# Fitting a minibinder to a helical patch on MjaVIP

How can a small protein cover a hydrophobic patch that is surrounded by charges? Nonpolar side chains benefit from leaving water, while charged ones resist burial unless they find a partner. A largely helical site on MjaVIP, a putative type II restriction enzyme from Methanocaldococcus jannaschii, poses this problem.

The target sequence: MLHFGGFIMEINHISKILEKEREEYIRNKVEEYLKQGFSKDDAVNKANQSWRTYIGHRIQDVIYNLLKKFLKDSGLKVTTDKALNNRNLPEELDKVKRLIAINYGEYLFLPDADVIVYKVENNDIKIIAIISVKNSFRERRFETTYWKLKLKESPVTSHIKVFLATPDKDNEISYKCPNGKPKKMRIILEYELDGIYFLKEDFEETEKAKHFGKIVEDIIEISKKL

The starting minibinder, 83 residues long: SDLEEYAEMFIEFAEYLIRLAEELLEEGRPEFAIEWLKMAVRFLQMALELARKNNLDELAERIEKLIERAKELIERAEKIKES

Here is the predicted structure of the unmutated complex.
């Protein structure tokens, strides 16, 4: 594999590119909100909230397209929670949606799964992994671990790997405490999830904490075992 | 064959990045389009190296044309940025 290291290094640049967009995006949004009559403080807060939504969708789209292109020749298909929420689902996607749904008595809910990887064998669908994409951990810090635990409760979904993909922009899980120990959030996420894949270089690699570019090979390997 | 498959994966992702950059140029955001185009060129260069190592001359020629197109878009975006 001539450029596997080069592939990993390039993927880490995605978050750097997106961060270069931030300042101009926020400036334009603040101006827009001021024109709507919001105070400066409110306009800044709304612009930052708007940026968090924008960057989340952008990272998710890039990850989706990356996985779709790089998993295709391995017989793996990729979809998104957005696609599964459409009213007129093709039969295949309707089956995917049902296979990942969590049962709460009379109600079925989808886990927070930004990107879903599955395969089709003899008209049967097998869900391989779900990937949650988080730019930061200001809110809903452990939502991904909750969904992993819920999926583990059923023998139908217990095989599904749950991954977190993150640039960790604010260094909330990639950096250590001043005493040199991992932060509590990092410890819990790494213990409970099947993997954390960083869209940055500056973190300690472990068996479960890896550069995002390694996710393709890991998913392919997992799929062969199922 | 496996190296050819990897080259095709790099090409397809680079083509996605080029489309993303073209959207950004239409939105009047050439600085960010340039960054995505530079990433696309690097993926295409990785694909080109794989094609050349396997003596896939037709694939290599196709990749070289894509690199030239992406570089032309970078030049165009640079001019828009400076106007």
């Amino acid at each position: 594999m001539l450029h596997f290291g080069g592939f990993i290094m390039e993927i880490n640049h995605i978050s750097k590119i997106l961060e270069k967009e931030r300042e101009e995006y926020i400036r334009n949004k603040v101006e827009e909100y001021l024109k709507q009559g919001f105070s400066k403080d409110d306009a800044v807060n709304k612009a930052n909230q708007s940026w968090r939504t924008y960057i989340g969708h952008r990272i998710q789209d890039v990850i989706y397209n990356l996985l779709k292109k790089f998993l295709k020749d391995s017989g793996l298909k990729v979809t998104t929670d957005k696609a599964l929420n459409n009213r007129n689902l093709p039969e295949e996607l309707d089956k995917v949606k049902r296979l990942i749904a969590i049962n709460y008595g009379e109600y079925l809910f989808l886990p927070d799964a930004d990107v879903i990887v599955y395969k089709v064998e003899n008209n049967d669908i097998k869900i391989i992994a779900i990937i949650s994409v988080k730019n930061s951990f200001r809110e809903r810090r452990f939502e991904t671990t909750y969904w992993k635990l819920k999926l583990k409760e059923s023998p139908v979904t217990s095989h599904i790997k749950v991954f977190l993909a993150t640039p960790d922009k604010d260094n909330e899980i990639s950096y250590k405490c001043p005493n040199g120990k991992p932060k509590k959030m990092r410890i819990i996420l790494e213990y409970e999830l099947d993997g954390i894949y960083f869209l940055k270089e500056d973190f300690e690699e472990t068996e479960k904490a890896k550069h995002f570019g390694k996710i393709v090979e890991d998913i392919i390997e997992i799929s062969k075992k199922l | 064959s496996d190296l050819e498959e990897y080259a095709e994966m790099f090409i397809e992702f680079a083509e996605y990045l080029i489309r993303l950059a073209e959207e950004l140029l239409e939105e009047g955001r050439p600085e960010f389009a340039i960054e995505w185009l530079k990433m696309a060129v690097r993926f295409l260069q990785m694909a080109l190296e794989l094609a050349r190592k396997n003596n896939l001359d037709e694939l290599a020629e196709r990749i070289e044309k894509l690199i030239e197109r992406a570089k032309e878009l970078i030049e165009r975006a640079e001019k828009i940025k400076e106007s």

All structures and binding effects here are computed rather than measured, and may be mistaken. Each step mutates the best binder so far, called the parent sequence. Residues belong to the binder unless marked as the target's.

## Step 1: Phe10Leu

Can leucine stand in for an aromatic ring on the binder's first helix?

Result: Phe10Leu is predicted to bind far more weakly and is dropped. Phe10 rests against target Phe7 and Phe70, whereas the mutant finds no reliable placement. The smaller leucine probably leaves space between those rings unfilled.

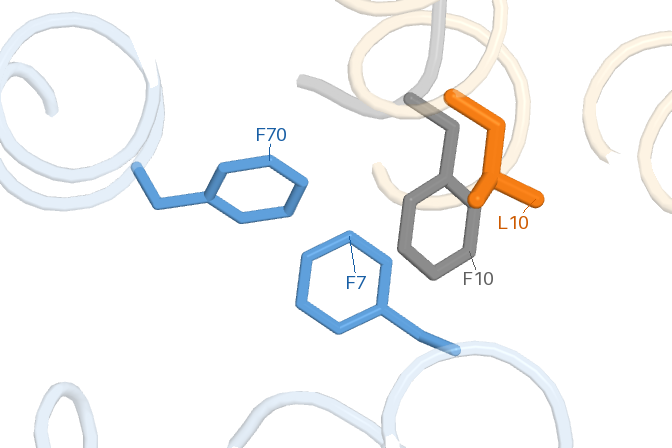
Phe10Leu beside target Phe7 and Phe70, with the old side chain gray, the new one orange and target residues blue. Throughout, dashed lines are the polar contacts of just the one model drawn; some don't hold up in repeat predictions, and the text doesn't count them.

## Step 2: Phe32Asp

What happens when a ring on the second helix becomes a short acid?

Result: Computed binding falls sharply with Phe32Asp, so the parent sequence stays. Phe32 lies along target Lys20, Glu21 and Glu24; the mutant has no dependable binding position. Aspartate likely gives up packing against their carbon chains while repelling both glutamates.

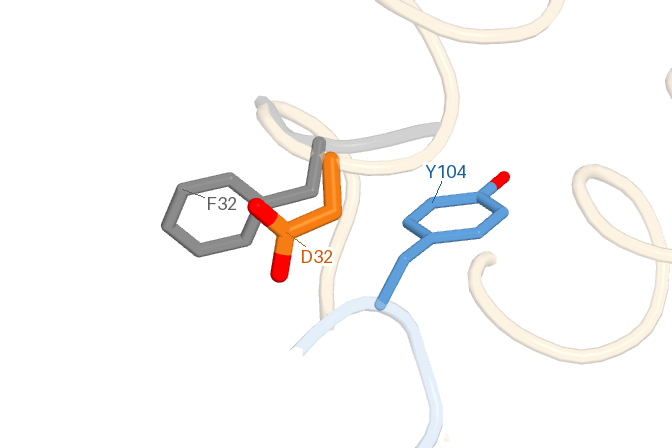
Phe32Asp, shown with target Tyr104.

## Step 3: Phe10Leu/Met39Leu

What if leucine goes into both helices at once?

Result: Phe10Leu/Met39Leu leaves predicted binding about the same and is not kept. Leu10 retains target Phe70 but loses target Phe7. Leu39 keeps target Ile17 and trades target Glu10 and Ile14 for His13.

Comparison with step 1 suggests that Met39Leu offsets the cost of Leu10. A small adjustment in fit may explain this, since Leu3 now meets target Met1, and Tyr6 meets target His3 and Phe70.

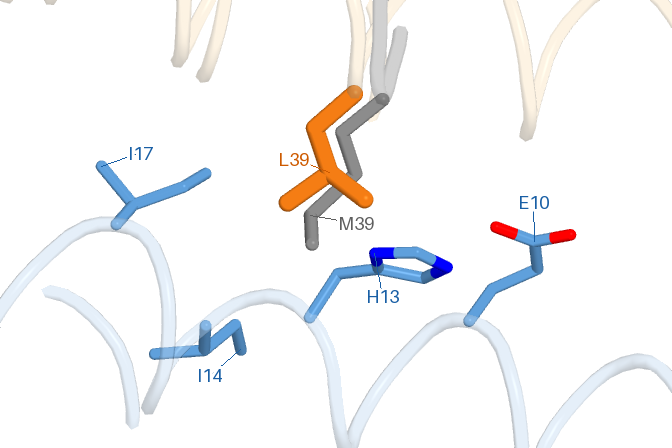
Met39Leu among target Glu10, His13, Ile14 and Ile17.

## Step 4: Tyr6Arg/Phe10Leu

How does Leu10 fare with an arginine one helical turn away?

Result: Tyr6Arg/Phe10Leu is predicted to bind much more weakly and is discarded. In the parent sequence, Tyr6 only grazes target Met1, while Phe10 spans the two target rings. The mutant cannot be placed with confidence. Phe10Leu alone behaves similarly, so arginine's share is unknown.

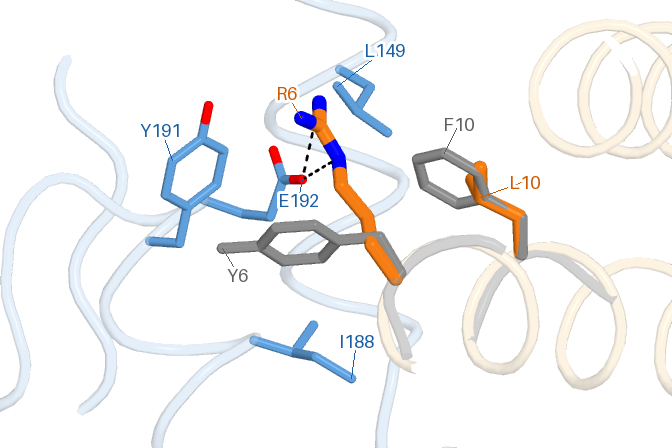
Tyr6Arg/Phe10Leu, shown with target Leu149, Ile188, Tyr191 and Glu192.

## Step 5: Met9Gln/Met39Leu

What comes of replacing two interface methionines, one with an amide and one with a branched hydrocarbon?

Result: Computed binding goes up, and Met9Gln/Met39Leu becomes the parent sequence. Met9 touches target Phe70 and Asp73; Gln9 still leans on the ring but hydrogen-bonds to the acid. Leu39 holds target Glu10 and Ile17 while giving up target Ile14. Glutamine plausibly suits a boundary between nonpolar and charged surface, although the gain cannot be assigned to either mutation alone.

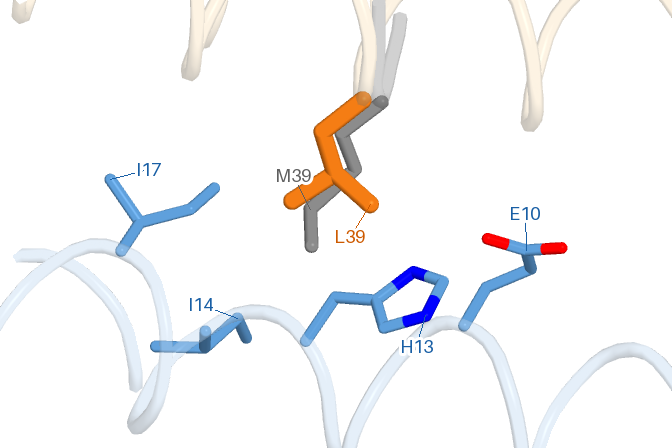
Met39Leu beside target Glu10, His13, Ile14 and Ile17.

## Step 6: Glu12Tyr/Arg29Val/Met46Trp

What follows from removing two charges and enlarging a side chain on the second helix?

Result: Glu12Tyr/Arg29Val/Met46Trp sends computed binding steeply down and is set aside. In the parent sequence, Glu12 forms a salt bridge with target Lys72, and loop residue Arg29 pairs with target Glu21 and hydrogen-bonds to target Tyr54. Met46 fits against target Gly6, Phe7 and Glu10. No convincing mutant complex emerges, perhaps because charge pairs vanish or tryptophan crowds the target helix.

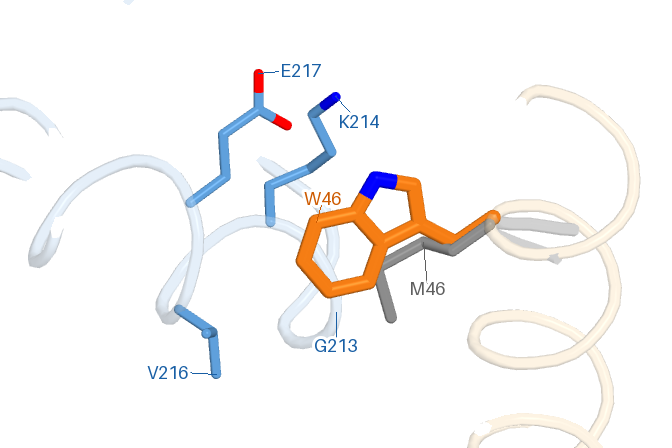
Met46Trp, shown with target Gly213, Lys214, Val216 and Glu217.

## Step 7: Tyr6His/Tyr16Asn/Glu35Ile

What if two tyrosines shrink and an acid on the second helix turns nonpolar?

Result: Tyr6His/Tyr16Asn/Glu35Ile is predicted to bind far more weakly, leaving the parent sequence in place. Tyr6 merely brushes target Leu2, but Tyr16 hydrogen-bonds to target Asp61 and covers target Val62 and Asn65. Glu35 pairs with target Lys20. The mutant's placement is uncertain; asparagine's short reach and the missing salt bridge are both plausible causes.

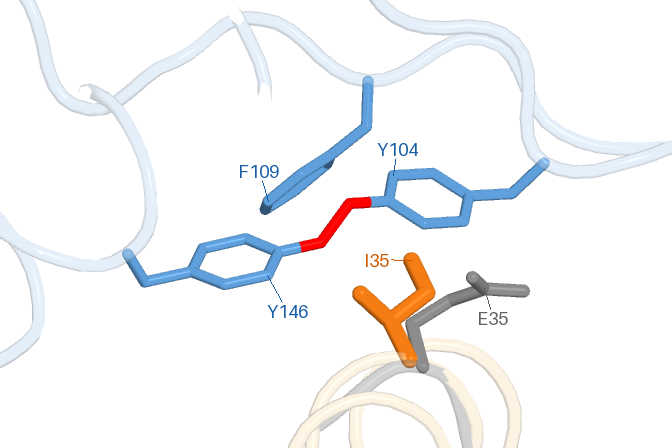
Glu35Ile, shown with target Tyr104, Phe109 and Tyr146.

## Step 8: Glu5Tyr/Tyr6Arg/Phe10Leu/Glu31Lys

How does the pair from step 4 behave in the current parent sequence when two glutamates also change?

Result: Computed binding rises slightly, and all four mutations are carried forward. Glu5 and Glu31 sit near like charges, target Asp73 and Glu24 respectively. Tyr5 keeps the first contact without the charge, and Lys31 turns the second into a salt bridge. Arg6 settles against target Met1, while Leu10 keeps target Phe70 but loses target Leu2 and Phe7. Reduced repulsion, with Leu39 already present, may outweigh that lost packing.

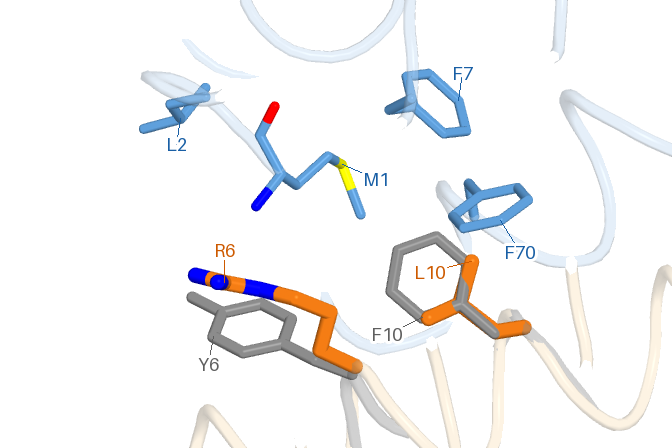
Phe10Leu and Tyr6Arg near target Met1, Leu2, Phe7 and Phe70.

## Step 9: Tyr5Lys/Gln9Lys

What do two lysines on the first helix do?

Result: With Tyr5Lys/Gln9Lys, predicted binding is essentially unchanged, and the parent sequence stays. Lys9 forms a salt bridge with target Asp73 but lacks Gln9's hydrogen bond to the backbone of target Phe70. Lys5, unlike Tyr5, hardly reaches target Asp73. The gains and losses seem to cancel.

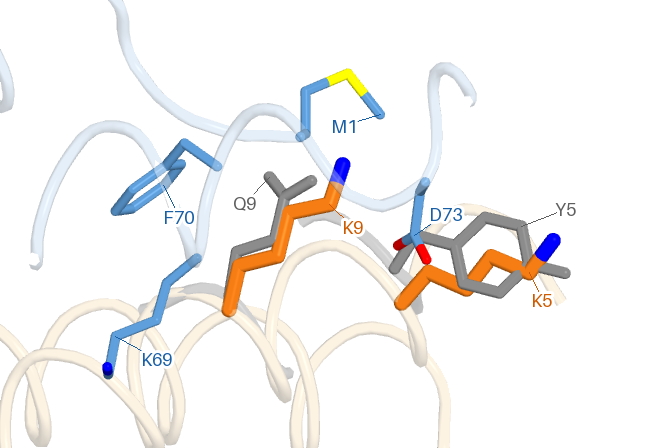
Gln9Lys and Tyr5Lys with target Met1, Lys69, Phe70 and Asp73.

## Step 10: Tyr5Lys/Phe43Tyr

And if Lys5 comes instead with an added hydroxyl on the second helix?

Result: Computed binding probably goes down, so Tyr5Lys/Phe43Tyr is not adopted. Lys5 stays against target Asp73. Tyr43 preserves the ring's contacts with target Phe7 and Glu10 and adds hydrogen bonds to the target backbone at Phe7 and Ile11. However, Arg42 loses target His13, and Met46 loses target Gly6. Burying the hydroxyl may cost more than its bonds repay, though its effect is not isolated.

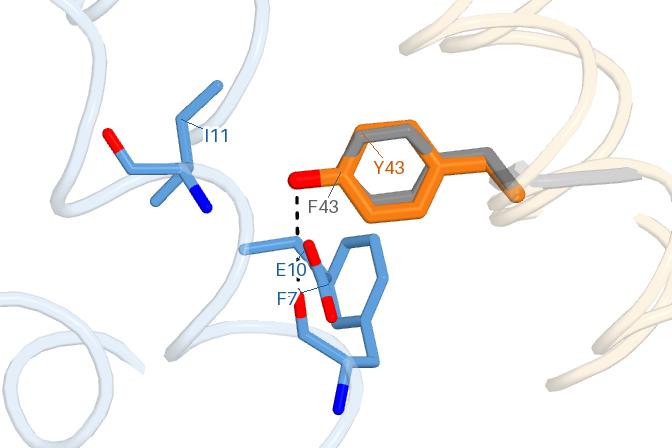
Phe43Tyr beside target Phe7, Glu10 and Ile11.

## Step 11: Leu24Tyr/Arg29Lys

What happens with a tyrosine late in the first helix and a lysine in the adjoining loop?

Result: Leu24Tyr/Arg29Lys is predicted to bind more tightly and becomes the parent sequence. Leu24 scarcely reaches target Tyr54 and Arg58. Tyr24 hydrogen-bonds to target Glu21 and Tyr54 and lies against target Arg58. It thus takes over Arg29's partners, while Lys29 makes no lasting contact. Glu23 also gains a salt bridge with target Arg58. Tyrosine may suit this polar corner by offering both packing and hydrogen bonding.

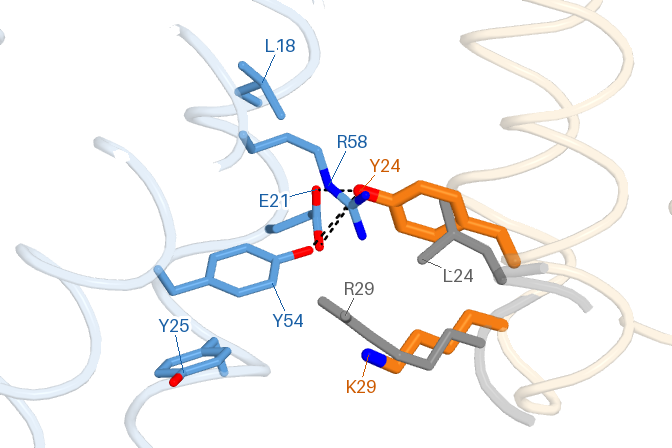
Leu24Tyr/Arg29Lys with target Leu18, Glu21, Tyr25, Tyr54 and Arg58.

## Step 12: Tyr16Val/Glu23Asn/Leu39Asn/Phe43Asn

How does the interface respond to a valine and three asparagines?

Result: Computed binding drops a long way, and none of the four is kept. Val16 lacks Tyr16's hydrogen bond to target Asp61, and Asn23 loses the salt bridge to target Arg58. Asn39 hydrogen-bonds to target Glu10, but Asn43 no longer covers target Phe7. The binder shifts, and Gln9 loses its hydrogen bonds. Together, the replacements probably supply too little nonpolar bulk.

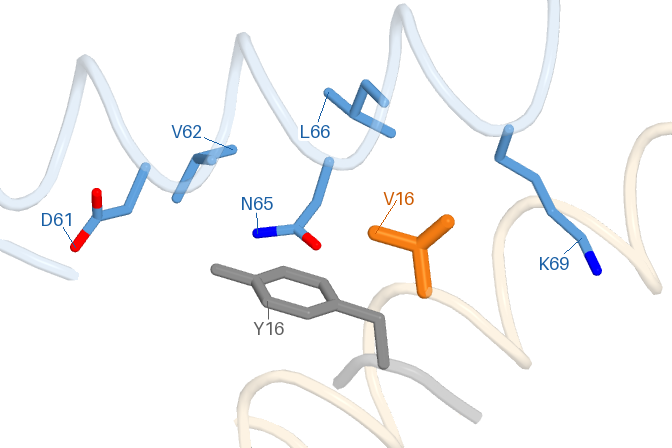
Tyr16Val near target Asp61, Val62, Asn65, Leu66 and Lys69.

## Step 13: Tyr16His/Met46Val

Can a smaller ring and a shorter nonpolar side chain serve at these positions?

Result: Tyr16His/Met46Val is predicted to bind much more weakly, so the parent sequence stands. There, Tyr16 bonds to target Asp61, and Met46 reaches target Phe4, Phe7 and Glu10. The mutant yields no trustworthy arrangement on the target. Either replacement may fall short of its partners.

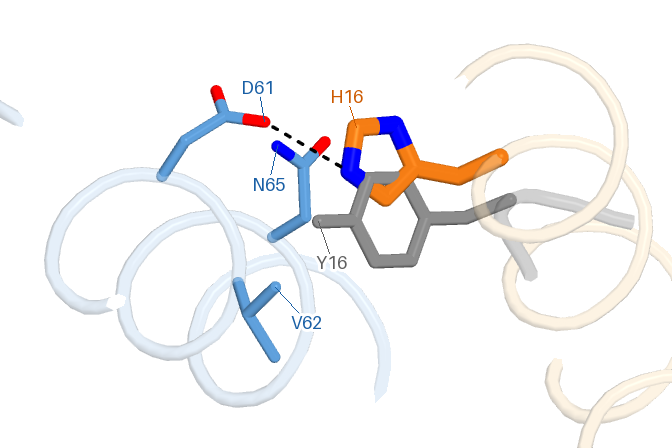
Tyr16His with target Asp61, Val62 and Asn65.

## Step 14: Asp2Ser/Tyr5Lys/Arg6Phe/Lys38Glu

What if position 6 takes a phenylalanine while three other positions change charge?

Result: Computed binding goes up, and all four mutations are kept. Where Arg6 touches target Met1, Phe6 nestles against target Leu2, Phe7 and Phe70, and Leu10 gains contact with target Phe7. Lys5 replaces Tyr5 against target Asp73, and positions 2 and 38 have no stable target contact before or after. Fuller packing around the target rings is a likely explanation, despite the loss of Glu23's salt bridge, but Phe6 is not tested alone.

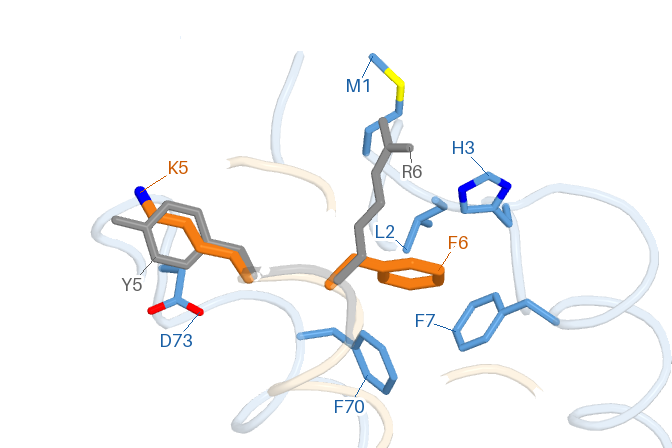
Arg6Phe and Tyr5Lys with target Met1, Leu2, His3, Phe7, Phe70 and Asp73.

## What the target asks of a binder

Step 14 gives the best design, predicted to bind far more tightly than the start. It carries Asp2Ser/Glu5Lys/Tyr6Phe/Met9Gln/Phe10Leu/Leu24Tyr/Arg29Lys/Glu31Lys/Lys38Glu/Met39Leu.

Its sequence: SSLEKFAEQLIEFAEYLIRLAEEYLEEGKPKFAIEWLELAVRFLQMALELARKNNLDELAERIEKLIERAKELIERAEKIKES

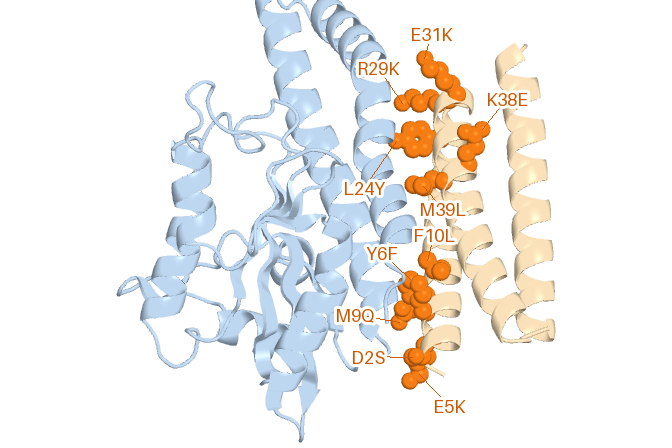
The final complex, with the target pale blue, the binder pale orange and side chains that differ from the start as orange spheres.

The predictions favor a well-filled nonpolar center. Phe6, Leu10, Phe13, Phe43 and Met46 cover the patch around target Phe7 and Phe70, while Trp36 and Leu39 meet target Ile17. Leucine at position 10 is tolerated only in designs that also have Leu39.

Around that center, they favor side chains that both pack and hydrogen-bond, such as Gln9 and Tyr24, along with the rings of Tyr16 and Phe32. Glu12, Glu35 and Arg42 supply opposite charges for target Lys72, Lys20 and Glu10, respectively.

They disfavor an acid at position 32, facing target Glu21 and Glu24, and combinations that shrink Tyr16 or Phe43 or replace Met46. Extra polar bonds do not reliably raise computed binding, so the predictions favor adding them where the surrounding packing survives.